The target is a type II toxin-antitoxin system RelE/ParE family toxin from Planctomycetia.

Target sequence: MKPARLHSLAQAEIVRAVAFYNDARAGLGDEFADEVEAAIARIERHPKAAPPDRNGYRKCVVGKRFPYAIFYYEYDAHVWVASVYHSSREPDAWTDRTPETGDSN

Starting minibinder: MSEEVDWELVEKALDAAERAAKRDPKAFEEFKRIIRKYLESGANISLEFEVLRWGARAGIPSSDVLFMLEFMERFKDDRGLAREIVEKILRL

Predicted complex (target, then binder):
Amino acid sequence: MKPARLHSLAQAEIVRAVAFYNDARAGLGDEFADEVEAAIARIERHPKAAPPDRNGYRKCVVGKRFPYAIFYYEYDAHVWVASVYHSSREPDAWTDRTPETGDSN
Amino acid sequence: MSEEVDWELVEKALDAAERAAKRDPKAFEEFKRIIRKYLESGANISLEFEVLRWGARAGIPSSDVLFMLEFMERFKDDRGLAREIVEKILRL
């Protein structure tokens, strides 16, 4: 099991998506947050379960109801979540994100 | 000592907490329960999601939620200072 850390922009993506879903229907943002947290827990237990893509990132689908994926990179001590990204949005908007200084291991 | 601390972040987190306490004191009591757990366990994904859900339910501005999350991550290894700041939050 390897603890995950979130890029600050990934945190912002989650916060904004939760607000979006709550505006669409009360409580839906909570359901989205639950699915994201569960997906992160799966990544922590099995960080190598998904193969890396051509950029070195690995992908974990959040859930069938939410068209989001978690894009992450495995480091020695941590899993680095670079993005929680809507799959219909501009691809690769997050691929230039690097670990934040001081926490990159 | 204080020279090594990001006092701007501390101020932003305290201001966010004060705004939440004034906005909805009942919802802020829920936040107090979460931040007390932070004193016991330090930062972890579960607590981050508790804050995130709390902020969404209480209508806390996204920027204030993010200041609180950044505080929790930044001070996860400075438990003495984290305790001092959290104790200020708990008195609001």

All structures and changes in binding described here are computed predictions, and none has been checked by experiment.

The first mutant combines S46Y and R53T and is predicted to be very harmful. In the starting design, our baseline, the binder's Ser46 only grazes the target's Glu37, while Arg53, also on helix 3, forms salt bridges with the target's Asp34 and Glu37. The mutant cannot be placed reliably on the target. Crowding by tyrosine or the lost charge could be responsible.

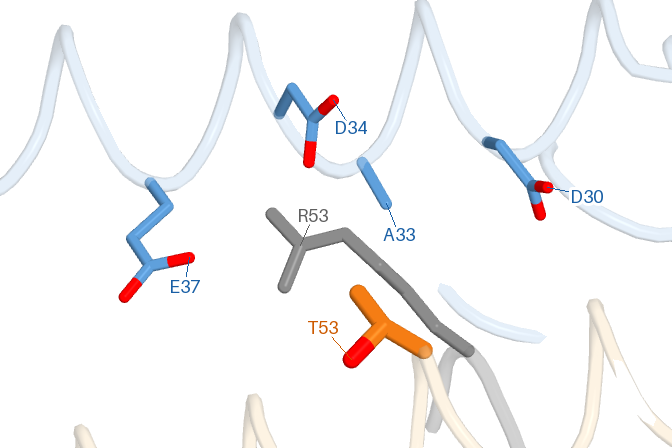
R53T beside the target's Asp30, Ala33, Asp34 and Glu37, with the old side chain gray, the new one orange and target residues blue. Throughout, dashed lines are the polar contacts of just the one model drawn; only those that persist from model to model count as bonds in the text.

L52R with L66F ranks lower. The binder's Leu52 lies against the target's Ile14, Val15 and Val18, and Leu66, on helix 4, against Gln11, Ala12 and Val15. Arg52 adds a hydrogen bond to Gln11 but gives up Val18, while Phe66 trades the leucine's partners for Ser8. The binder shifts, suggesting that the two leucines suit this largely nonpolar surface better.

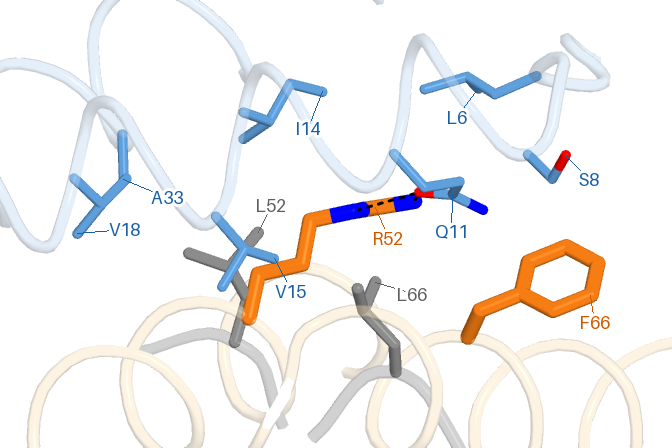
L52R and L66F near the target's Ser8, Gln11, Ile14, Val15 and Val18.

F49K alone brings a large predicted loss. The binder's Phe49 nestles among the target's Ile14, Ala33, Val36, Glu37 and Ile40, and with lysine there, no dependable binding mode emerges. A flexible, charged chain is probably a poor replacement for a ring in such greasy surroundings, even with a glutamate nearby.

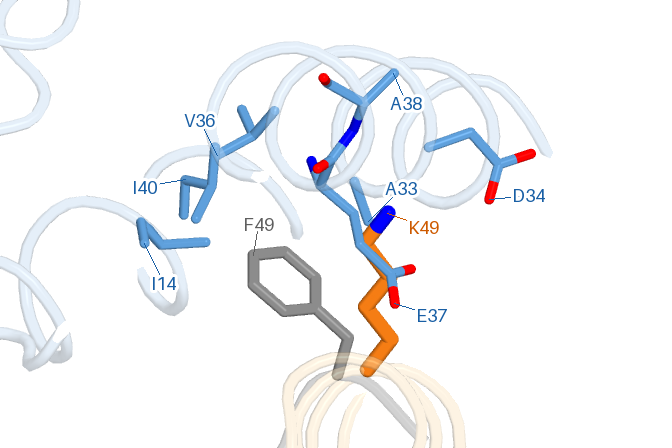
F49K laid onto the baseline's pose, near the target's Ile14, Ala33, Val36, Glu37 and Ile40.

Together, S46K, F49V and A56Q rank far lower. The binder's Ser46 and Ala56 make only glancing contacts, the latter with the target's Val18 and Asn22. Valine is hydrophobic but may be too short to fill Phe49's space. The modelled complex is uncertain, however, and the other substitutions could share the blame.

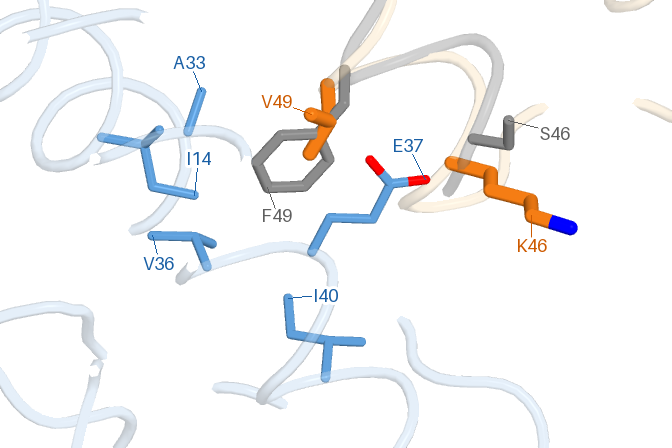
F49V and S46K with the target's Ile14, Ala33, Val36, Glu37 and Ile40.

Pairing E48S with F49K is predicted to be strongly harmful. The binder's Glu48 only brushes the target's Leu6 and Gln11, and shortening it does not restore a credible complex. Since F49K does such damage alone, we learn little about the serine.

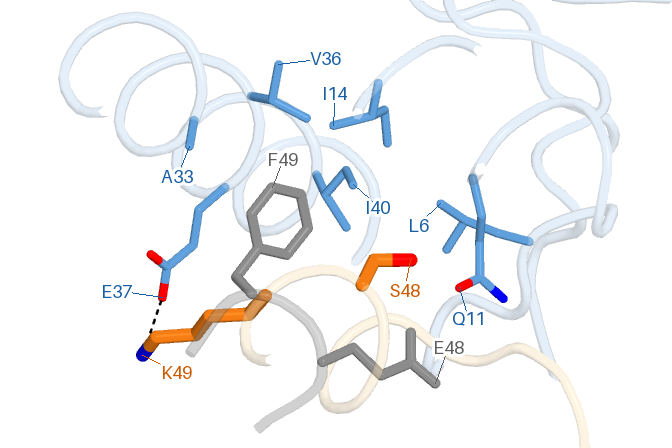
F49K and E48S near the target's Leu6, Gln11, Ile14, Val36 and Ile40.

A large predicted loss also follows F49R with L66Q, leaving the binder's position unresolved. Both substitutions put polar groups where hydrophobic side chains covered the target, around Ile14 and Val15 respectively. Shielding such groups from water is costly, which may explain the result.

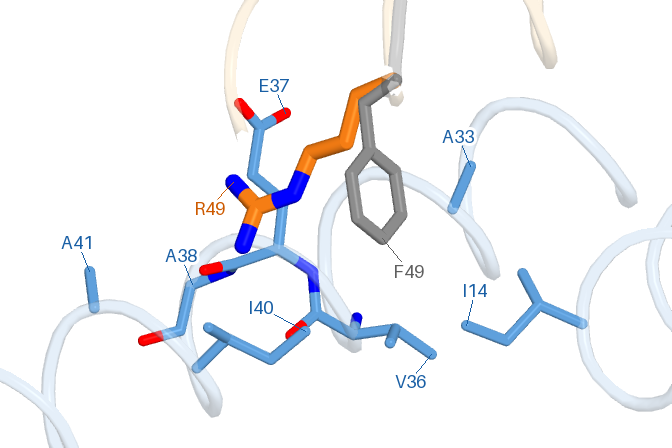
F49R overlaid on the baseline's pose, beside the target's Ile14, Val36, Glu37 and Ile40.

The conservative substitution I45L ranks lower. The binder's Ile45, on helix 3, touches Ala4 and Leu6 on a target strand and Ile40 on a helix. Leucine keeps the latter two but misses Ala4, and the binder's Leu52 loses Val18, although Arg53 gains contact with Asp30. The two side chains are equal in size, so where they branch appears to matter.

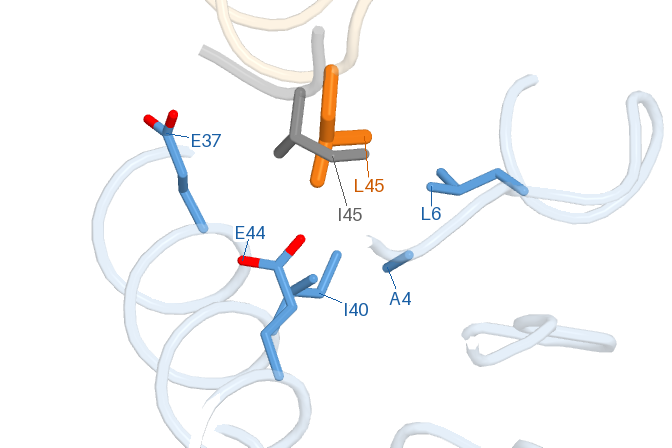
I45L among the target's Ala4, Leu6 and Ile40.

The combination of E3T, E48Q and S62D is predicted to be helpful. Where Glu48 made only light contact, the binder's Gln48 hydrogen-bonds to the target's Gln11, plausibly because an amide can donate as well as accept. Asp62, on helix 4, sits more firmly against the target's Val15 than serine did, and the binder's Lys76 now rests on Arg5. Loop position 3 has no lasting target contact before or after. No one substitution can be credited, and all three enter the baseline.

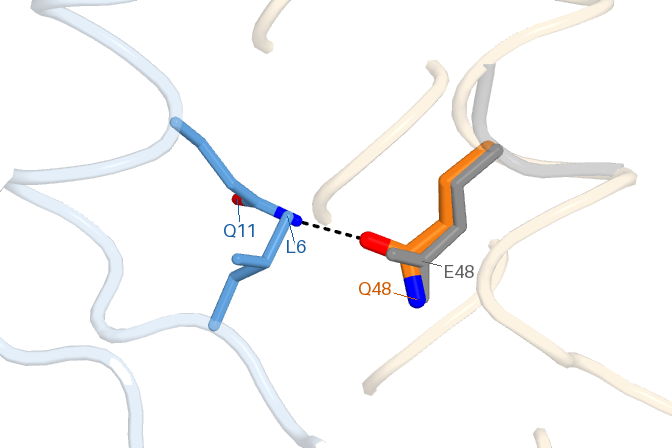
E48Q next to the target's Leu6 and Gln11.

I45Y gives a predicted loss. The tyrosine keeps the target's Ala4 and Ile40, reaches Glu37 and hydrogen-bonds to Glu44, while the binder's Ser46 gains a hydrogen bond to Glu37. Yet the Leu6 contact disappears, as does the salt bridge from the binder's Arg57 to Asp30. New polar bonds apparently do not make up for isoleucine's fit.

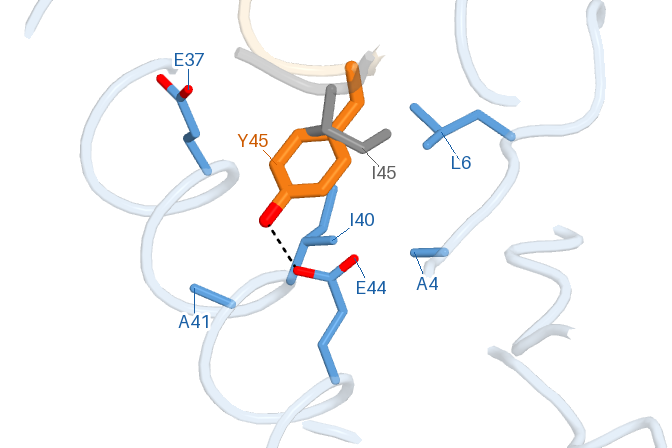
I45Y with the target's Ala4, Leu6, Glu37, Ile40 and Glu44.

The mutant carrying Q48Y, F49L and V65K ranks far below the baseline, with no trustworthy placement. It replaces the amide bonded to the target's Gln11, shrinks the binder's Phe49, and puts a charge at position 65, which skims the target's Val15. Any of these could hurt, so leucine at 49 cannot be judged separately.

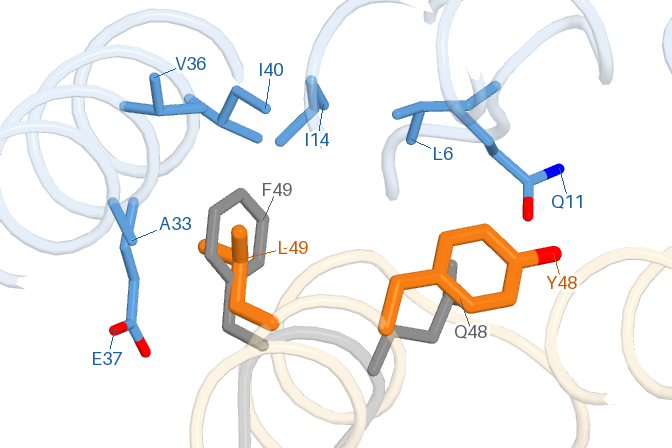
F49L and Q48Y near the target's Gln11, Ile14, Val36 and Ile40.

R57Y, L69Y and E73G together are predicted to be very harmful. In the baseline, the binder's Arg57 pairs with the target's Asp30 and Glu73 with Arg5, while Leu69 lightly touches Gln11 and Val15. The mutant removes both charges and adds bulk to helix 4. Its binding mode is too uncertain to show which matters most.

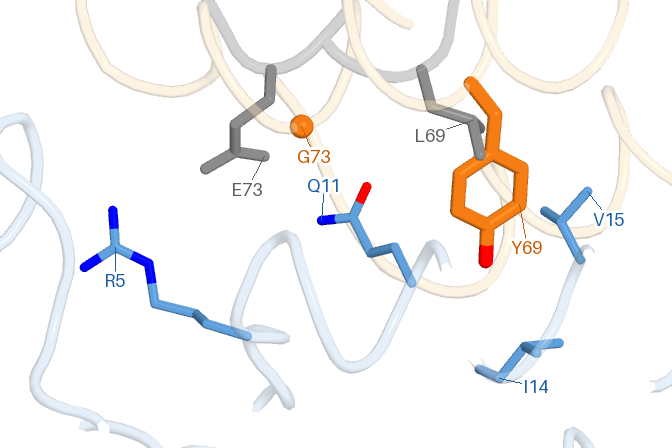
L69Y and E73G beside the target's Arg5, Gln11, Ile14 and Val15.

A56S with E70G yields a predicted gain. The binder's Ala56 just reaches the target's Val18 and Asn22, whereas serine hydrogen-bonds to Asn22 with little added bulk. Position 70, on helix 4, goes from no persistent contact to a faint one with the target's Gln11. The hydrogen bond is an appealing explanation, but removing the glutamate may also help. Both substitutions are carried forward.

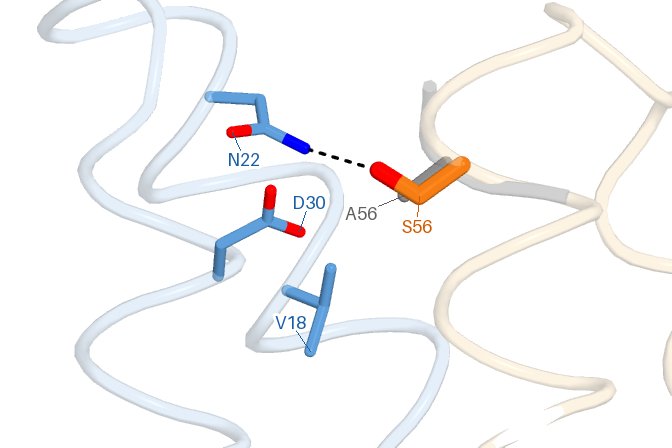
A56S near the target's Val18, Asn22 and Asp30.

R53L is predicted to be harmless, ranking about level with the baseline. The salt bridges to the target's Asp34 and Glu37 give way to leucine's contacts with Asp30 and Ala33, and the binder's Glu73 settles against Arg5. This packing may offset the lost charge pairs, which suggests that charge alone does not explain the loss with S46Y and R53T. The baseline keeps Arg53.

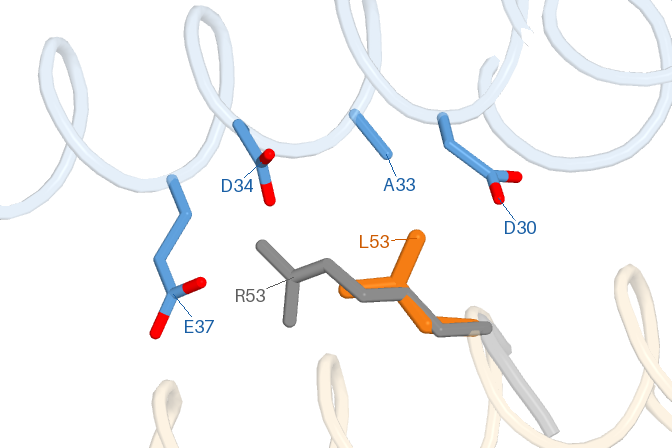
R53L beside the target's Asp30, Ala33, Asp34 and Glu37.

F49Y ranks far lower. It adds only a hydroxyl to the binder's ring, yet the complex can no longer be modelled with confidence. The space among the target's Ile14, Val36 and Ile40 may offer that group neither room nor a partner. A close, nonpolar fit would be consistent with every substitution tried here.

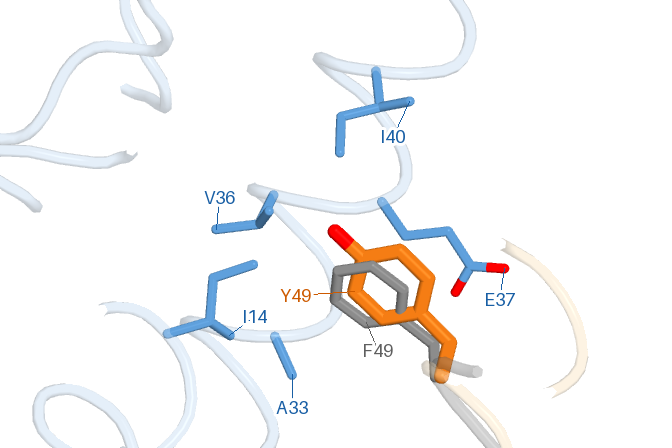
F49Y amid the target's Ile14, Ala33, Val36, Glu37 and Ile40.

L52E is predicted to be harmful. Glutamate retains leucine's contact with the target's Val18 but loses Ile14 and Val15. Elsewhere, the target's Asp103 gains a salt bridge with the binder's Lys76 but also comes near the like-charged Glu73. As with the earlier arginine, a charged group seems to cover this hydrophobic patch poorly.

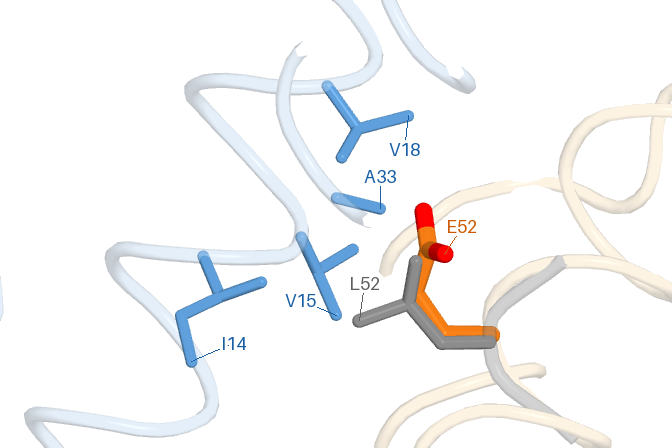
L52E against the target's Ile14, Val15 and Val18.

Combining Q48R, L69F and E73L produces a large predicted loss. The binder's Arg48 abandons the hydrogen bond to the target's Gln11 and scarcely reaches Ala4, while Leu73 gives up the Arg5 salt bridge for slight contacts with Leu6 and Gln11. Phe69 does press against Gln11, but the binder's Ile45 loses Ala4 and Arg57 loses its bridge to Asp30. These losses probably outweigh the added packing.

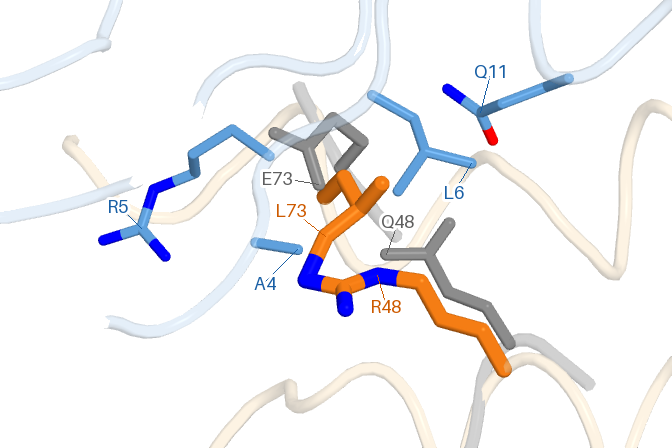
Q48R and E73L near the target's Ala4, Arg5, Leu6 and Gln11.

M68F ranks higher and joins the baseline. Neither methionine nor phenylalanine at this helix 4 position makes sustained contact with the target, but the binder's neighboring Leu69 now lies against the target's Gln11. The ring may adjust packing within the binder, although the contacts do not establish a cause.

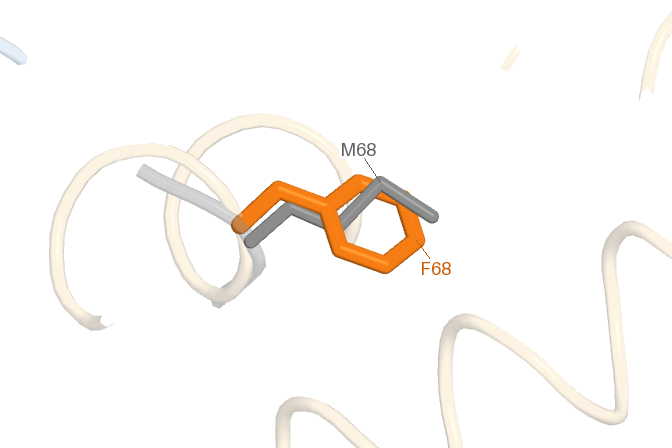
M68F, with no target residue close enough to be drawn.

The best design carries E3T, E48Q, A56S, S62D, M68F and E70G. It ranks far above the starting design, and its interface is predicted with confidence.

Final sequence: MSTEVDWELVEKALDAAERAAKRDPKAFEEFKRIIRKYLESGANISLQFEVLRWGSRAGIPDSDVLFFLGFMERFKDDRGLAREIVEKILRL

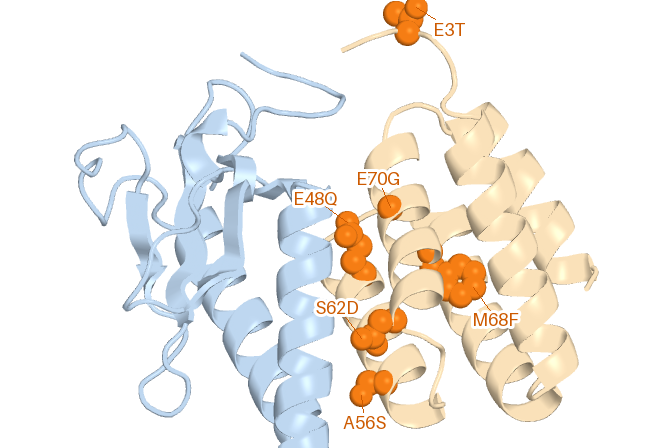
The final complex, with the target pale blue, the binder pale orange and side chains that differ from the start as orange spheres.

For this target, the predictions favor a closely fitted hydrophobic center on the binder's helix 3. Keep phenylalanine at 49, among the target's Ile14, Ala33, Val36, Glu37 and Ile40; isoleucine at 45, against Ala4, Leu6 and Ile40; and leucine at 52, over Ile14, Val15 and Val18. On helix 4, Leu66 extends this cover to Ala12 and Val15, Leu69 meets Gln11, and Phe68 seems to help indirectly.

Around that center, the predictions favor modestly sized polar side chains, with the binder's Gln48 bonding to the target's Gln11 and Ser56 to Asn22, though each arrived with other substitutions. The best design also keeps complementary charges, pairing its Arg57 with the target's Asp30 and its Glu73 and Asp77 with Arg5. Position 53 is more forgiving, accepting either arginine or leucine. Avoid charges at 49 and 52, a hydroxyl on the ring at 49, and reshaping Ile45, even for an extra hydrogen bond.